Interviewer: The target is the ribonuclease P protein component from Lachnospiraceae: MKNKDFQIIYKEGKSYANKYLVMYIRENNTDHNRLGISVSKKVGNSIVRHRLTRLIRESYRLQEEHFKRGLDIVVIAKNSAKGKSYHDIESALLHLGSLHEIIE

The starting nanobody is: QVQLQESGGGLVQAGGSLRLSCAASGSISNINQWGWYRQAPGKQRELVAAINSDGFTNYANSVKGRFTISRDNAANTVYLQMNSLKPEDTAVYYCNVLKFIGSRTVKRYWGQGTQVTVSS

The predicted pose of the binder on its target:
């Protein structure tokens, strides 16, 4: 996703959060999904941010077949996500997907 | 294998208040989130409020500042305090829980719903 696409979803998208993540969603009028991941420099150094990005992307990839199609999805890691396990991140992502009613 | 029983719905004038209750029974260990959804006739179901096991909450923008979700863990009950009610809040309100089975499967359970009607 391009920076312009992030700005649109932040402005117009629906968002919910939990302790570790924020998720924005917006319909994109296609038959496929796009995922964007944002981890602020305030969360940690590049090693910490790259790890969190990888955990979120891998979680999404393994769950992707269960997601409703036609969505732009942005996942933002909160500072509290620093140091959490793959299991914690996977559960947090699944929780937000369920809140948004986009996985079933 | 989770049974949910809503109560507290009814008819109220605009500006009034109601408190909804939802008691859970059955296999209630490992409930990860409690929530309230609502559906008006001819409209899509929408989240109203949710509270997870660590106390974190989410609210629909249309109810922020007016509605409060809370839990009584000892009674396995979740509440929705609805203040400053508007005719637009008229809907069937459904209790909902999410139960995680492992890290990769979520089960969703619904109550039968309770009607809330707000007259002007």
């Amino acid at each position: 996703m391009k920076n312009k696409d992030f700005q649109i979803i932040y402005k117009e998208g629906k968002s919910y959060a939990n302790k570790y993540l924020v998720m924005y969603i917006r319909e994109n009028n296609t038959d496929h999904n796009r995922l964007g991941i944002s981890v602020s420099k305030k969360v940690g150094n590049s090693i910490v941010r790259h790890r969190l990005t990888r955990l979120i992307r891998e979680s999404y990839r393994l769950q992707e077949e269960h997601f409703k199609r036609g969505l732009d999805i942005v996942v933002i890691a909160k500072n509290s996500a620093k140091g959490k396990s793959y299991h914690d991140i996977e559960s947090a992502l699944l929780h937000l997907g369920s809140l948004h009613e986009i996985i079933e | 294998q989770v049974q949910l029983q809503e109560s507290g719905g009814g008819l109220v004038q605009a500006g009034g208040s109601l408190r909804l209750s939802c008691a859970a029974s059955g296999s209630i260990s490992n409930i990860n989130q409690w929530g309230w959804y609502r559906q008006a006739p001819g409209k899509q179901r929408e989240l109203v409020a949710a509270i997870n096991s660590d106390g974190f909450t989410n609210y629909a923008n249309s109810v922020k500042g007016r509605f409060t979700i809370s839990r009584d863990n000892a009674a396995n009950t979740v509440y929705l305090q609805m203040n400053s009610l508007k005719p637009e809040d008229t809907a069937v309100y459904y209790c909902n829980v999410l139960k995680f089975i492992g890290s990769r499967t979520v089960k969703r359970y619904w109550g039968q719903g309770t009607q809330v009607t707000v007259s002007s």

Designer: All structures and changes in binding here are computed predictions, not laboratory measurements.

Interviewer: Numbering sequentially along each chain, the first substitution is N to I at position 32, in the binder's CDR1. What happens?

Designer: It is predicted to stabilize the complex and becomes the baseline. N32 has no steady contact, whereas I32 rests against the target's helical L94 and H95. The pose shifts, and binder Q33 moves its hydrogen bond from target H95 to S98. The added nonpolar packing probably drives the gain.

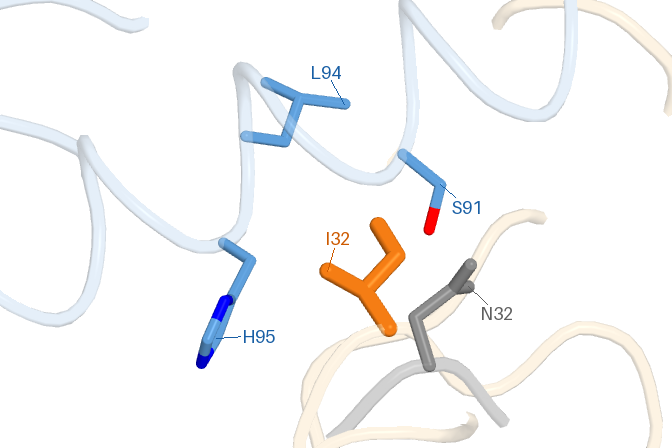
N to I at position 32, with the old side chain gray and overlaid on the new pose, the new one orange, and target S91, L94 and H95 blue. The close-ups each come from a single predicted structure, whose polar contacts are dashed; the text goes by what most predictions agree on, which may be fewer bonds.

Interviewer: What about Q to N at position 33, next door?

Designer: Computed binding goes down sharply, so Q33 stays. The shorter amide bonds to target H95 instead of S98, perhaps because it cannot reach as far.

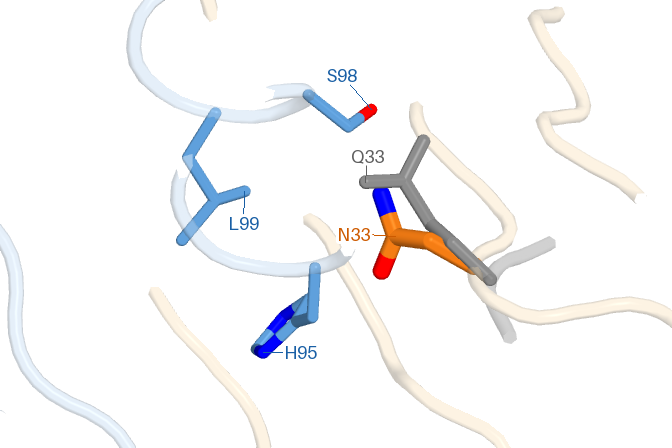
Q to N at position 33, beside target H95, S98 and L99.

Interviewer: And I to L at position 32?

Designer: That is expected to hurt badly. No reliable pose emerges, so contacts cannot explain it. Isoleucine's particular branching may suit target L94 and H95, and the baseline keeps it.

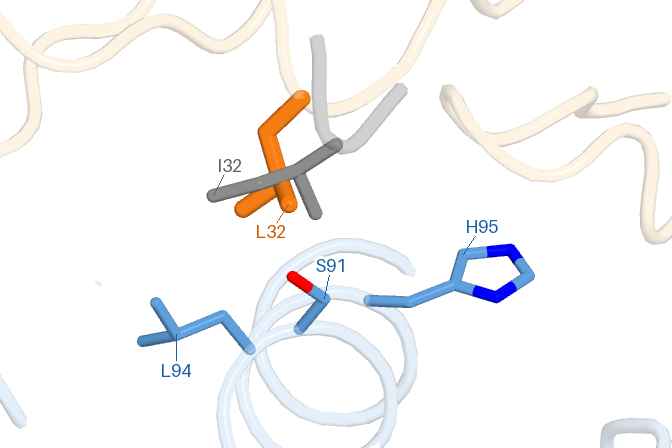
I to L at position 32, with target S91, L94 and H95.

Interviewer: In CDR3, how does R to Y at position 108 fare?

Designer: Computed binding is essentially unchanged, and R108 remains. Tyrosine preserves the hydrogen bond to target S98 and trades contacts with E104 for packing against I103, apparently an even exchange.

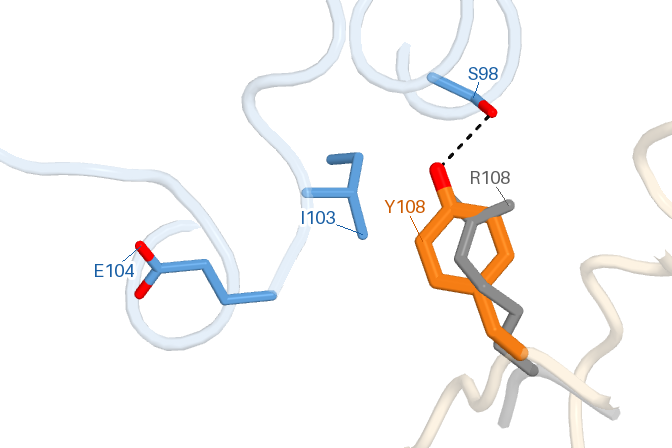
R to Y at position 108, near target S98, I103 and E104.

Interviewer: The next round has L to V at position 98, also in CDR3.

Designer: It is predicted to destabilize the complex greatly and is dropped. Binder L98 only grazes target L94, S98 and I103, and valine reaches just S98. Other contacts rearrange, with binder I32 losing target L94, so leucine may help seat the surrounding interface.

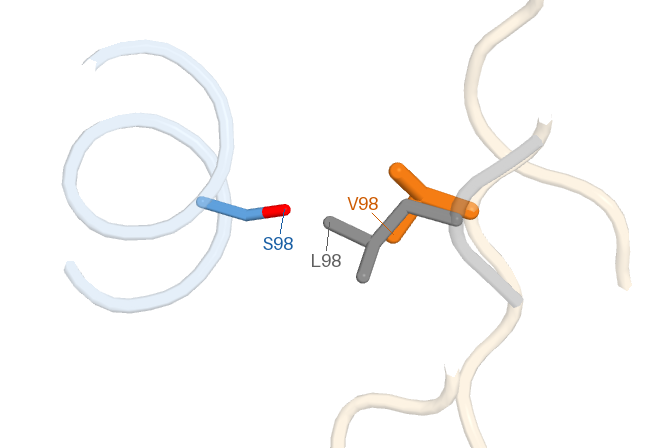
L to V at position 98, near target S98, with the old binder overlaid on the new pose.

Interviewer: What if D to S at position 54 in CDR2 comes with R to P at position 104 and R to G at position 108 in CDR3?

Designer: This is expected to be a much weaker binder, so the baseline stands. Binder D54 leaves target K19, the salt bridge from binder R104 to target E90 disappears, and position 108 loses target S98. The nanobody adopts a different pose, near target K11 and S38. No single substitution can be blamed.

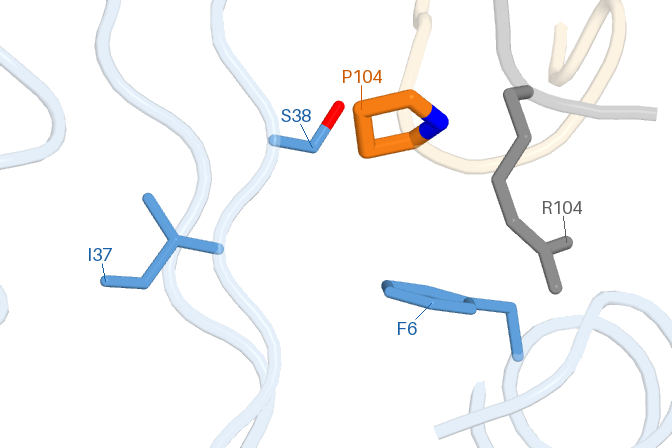
R to P at position 104, near target F6, I37 and S38, with the old binder overlaid on the new pose.

Interviewer: How about V to N at position 106 in CDR3?

Designer: Computed binding goes down, and V106 is retained. Valine brushes target Q63, H66 and L94. Asparagine bonds to Q63 and lies against L94, but binder R104 loses its salt bridge, which may outweigh the new bond.

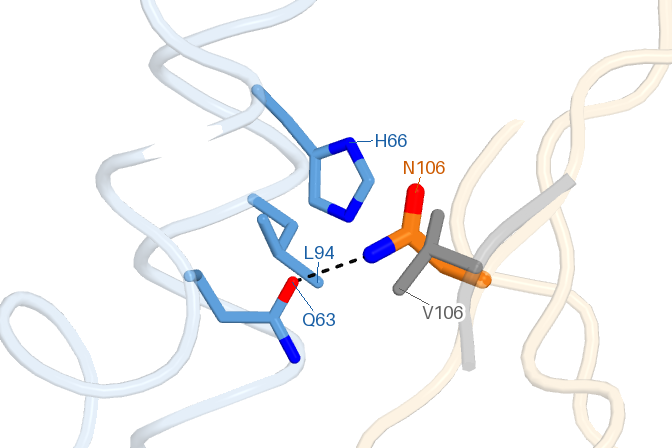
V to N at position 106, with target Q63, H66 and L94.

Interviewer: And R to H at position 104?

Designer: That is expected to help, and it joins the baseline. Histidine keeps the packing against target L62 and Y86 and the backbone hydrogen bond to Q63. It replaces the salt bridge to E90 with a hydrogen bond and packing, suggesting that a compact polar ring fits better here than a long charged chain.

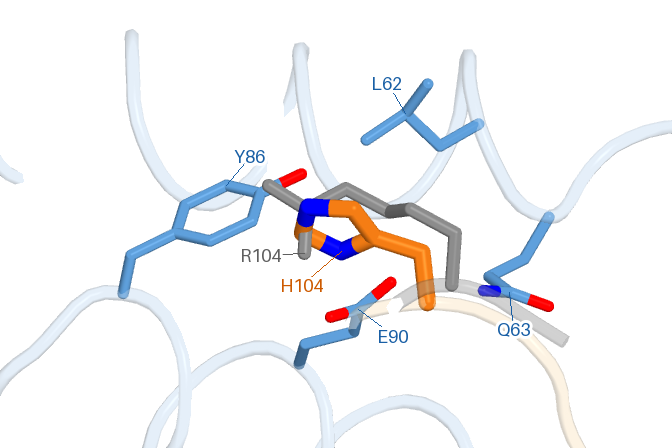
R to H at position 104, among target L62, Q63, Y86 and E90.

Interviewer: What does Q to V at position 33 do?

Designer: It is predicted to destabilize the complex, so glutamine stays. Valine still meets target H95, but its side chain cannot bond to S98. Binder L47 and D54 also lose target E101 and K19, respectively, and any of these losses could matter.

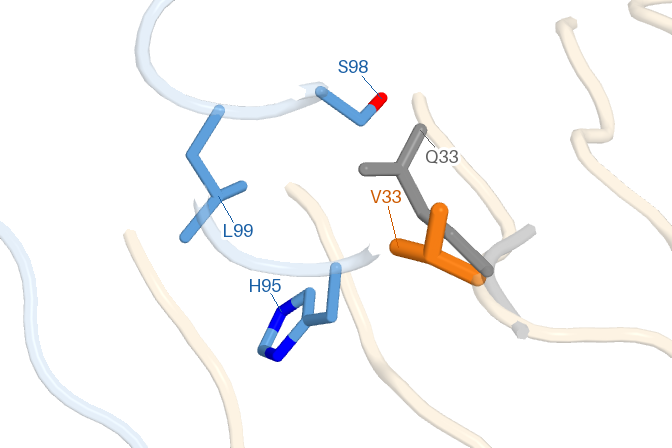
Q to V at position 33, beside target H95, S98 and L99.

Interviewer: And S to K at position 29 in CDR1?

Designer: Computed binding holds steady, probably because neither residue makes a lasting contact with the target. The baseline keeps serine.

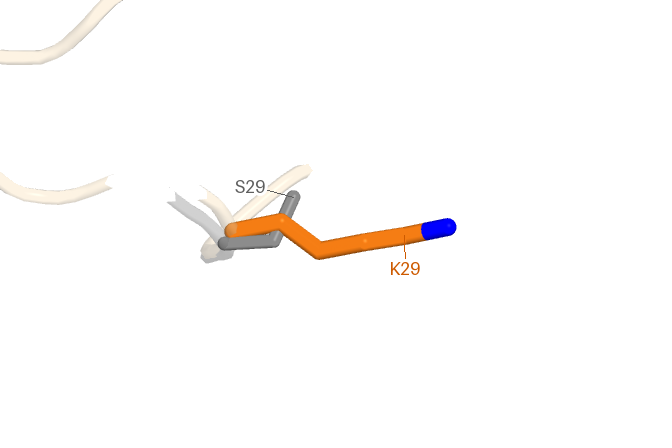
S to K at position 29, with no target residue close enough to draw.

Interviewer: This round combines N to S at position 52 and F to Y at position 56 in CDR2 with F to L at position 100 in CDR3.

Designer: The set is expected to hurt considerably and is discarded. Position 52 loses its hydrogen bond to target H95, while Y56 gains one to the backbone of target A17. F100 lies against target H87, E90, S91 and L94, a helix that leucine only skims. Losing that ring may be costly, but its effect is not isolated.

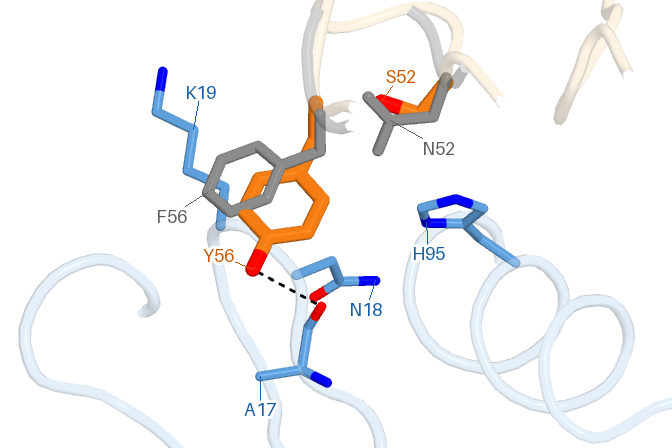
F to Y at position 56 and N to S at position 52, with target A17, N18, K19 and H95.

Interviewer: What about N to Y at position 52, F to Y at position 56 and R to K at position 108?

Designer: Computed binding goes down steeply, and none is kept. The old residues touch target H95, N18, K19 and S98, but the variant cannot be placed with confidence, leaving the cause unclear.

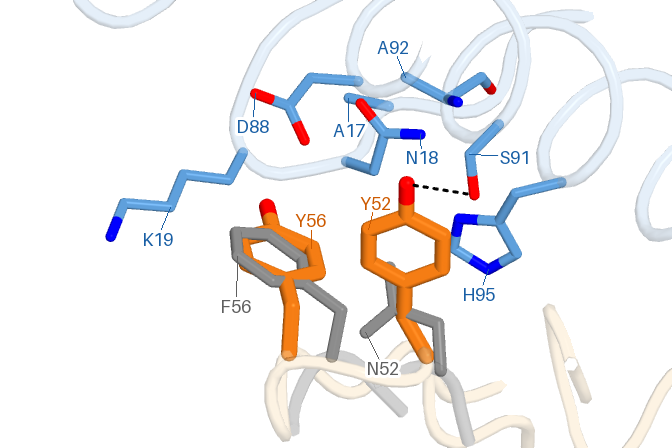
N to Y at position 52 and F to Y at position 56, near target residues including N18, K19, S91 and H95.

Interviewer: And S to T at position 103 in CDR3?

Designer: It is expected to make no real difference, so serine stays. Both make only glancing contact with target E90, and the extra methyl group seems to add nothing.

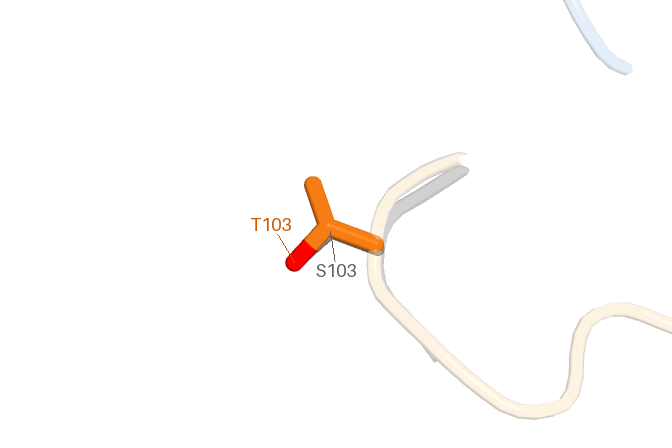
S to T at position 103, with no target residue near enough to show.

Interviewer: How does A to S at position 50 in CDR2 turn out?

Designer: The variant is expected to be a weaker binder and is set aside. Alanine lightly touches target L99, and serine also grazes H95. The contacts explain little, though an unpaired hydroxyl beside leucine could be unfavorable.

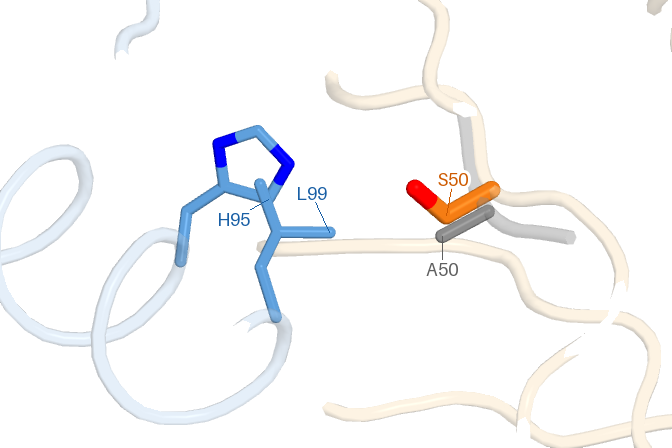
A to S at position 50, beside target H95 and L99.

Interviewer: What comes of Q to V at position 33, N to A at position 52 and R to L at position 108?

Designer: Together they are predicted to stabilize the complex, and all enter the baseline. Their hydrogen bonds to target S98 and H95 vanish, but V33 and A52 still sit against H95, and L108 brushes target S98 and I103. In the binder's framework, L47 loses target E101, while R45 forms a salt bridge to it and Y37 packs against it and bonds to the target's S98 backbone. Since V33 alone is expected to hurt, its companions probably compensate or change its setting.

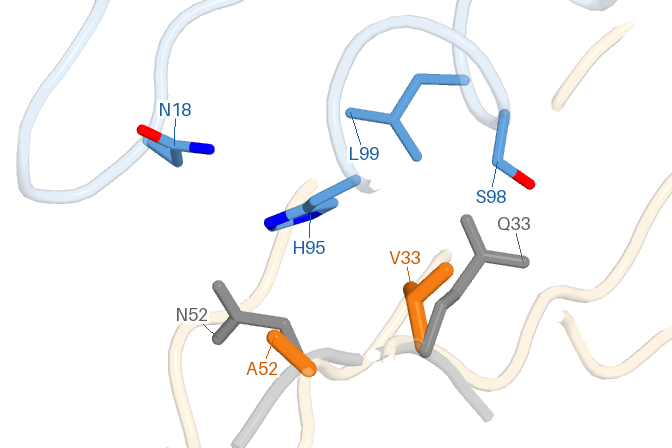
Q to V at position 33 and N to A at position 52, with target N18, H95, S98 and L99.

Interviewer: And F to I at position 56?

Designer: Computed binding goes down, so F56 remains. Its ring covers target A17, N18 and K19, whereas isoleucine finds no steady partner, and binder N58 loses its hydrogen bond to target H95. This stretch appears to favor a broad, flat side chain.

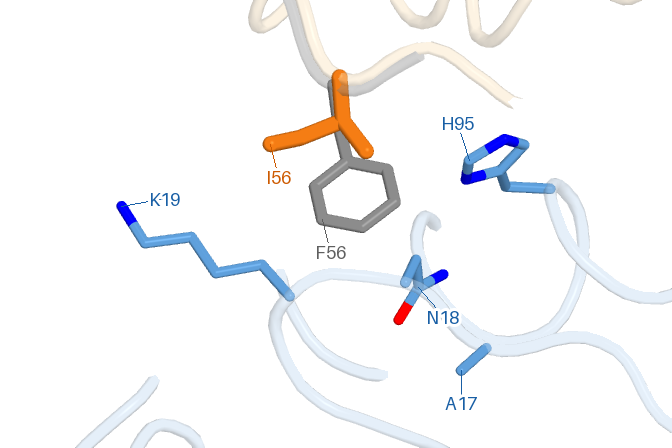
F to I at position 56, near target A17, N18, K19 and H95.

Interviewer: What about V to N at position 33, V to P at position 106 and L to K at position 108?

Designer: They are expected to hurt, and the baseline holds. N33 adds a hydrogen bond to target H95, K108 adds one to the backbone of target I103, and P106 keeps valine's contacts with target H66 and L94. However, binder N58 loses its bond to H95 and binder L98 its packing against I103. The new bonds may simply displace useful contacts.

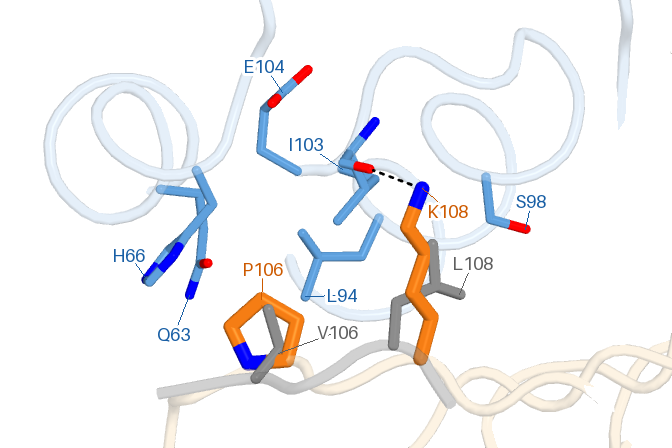
V to P at position 106 and L to K at position 108, with target Q63, H66, L94, S98, I103 and E104.

Interviewer: Which design is best overall?

Designer: The one carrying I32, V33, A52, H104 and L108, which has a confidently modelled interface and is expected to be a much stronger binder than the start: QVQLQESGGGLVQAGGSLRLSCAASGSISNIIVWGWYRQAPGKQRELVAAIASDGFTNYANSVKGRFTISRDNAANTVYLQMNSLKPEDTAVYYCNVLKFIGSHTVKLYWGQGTQVTVSS

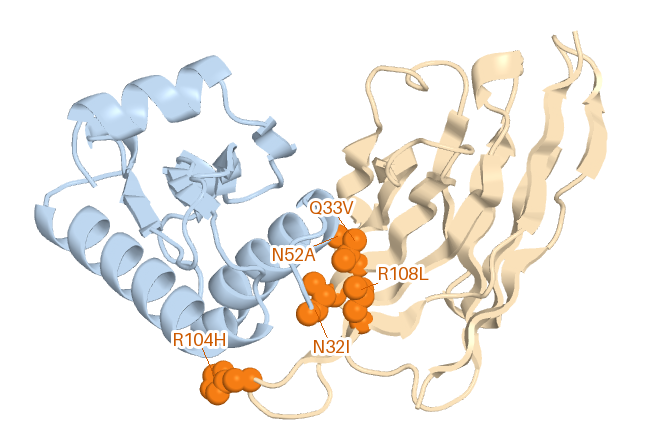
The final complex, with the target pale blue, the binder pale orange and side chains that differ from the start as orange spheres.

Interviewer: So what does this target want from a binder?

Designer: The predictions favor nonpolar packing along the target helix bearing L94 and H95, supplied by binder I32, L98, F100 and V106, with V33 and A52 supported only as a set with L108. They favor histidine at binder position 104, against target L62, Y86 and E90, and phenylalanine at 56, over target A17 to K19. Binder Y37, R45 and N58 add polar contacts and L47 adds packing, though none is varied here.

The predictions argue against shortening binder L98, putting asparagine at 33 or 106, or adding a hydroxyl at 50. An extra hydrogen bond does not guarantee better computed binding, and shape appears to matter enough that even leucine cannot stand in for I32.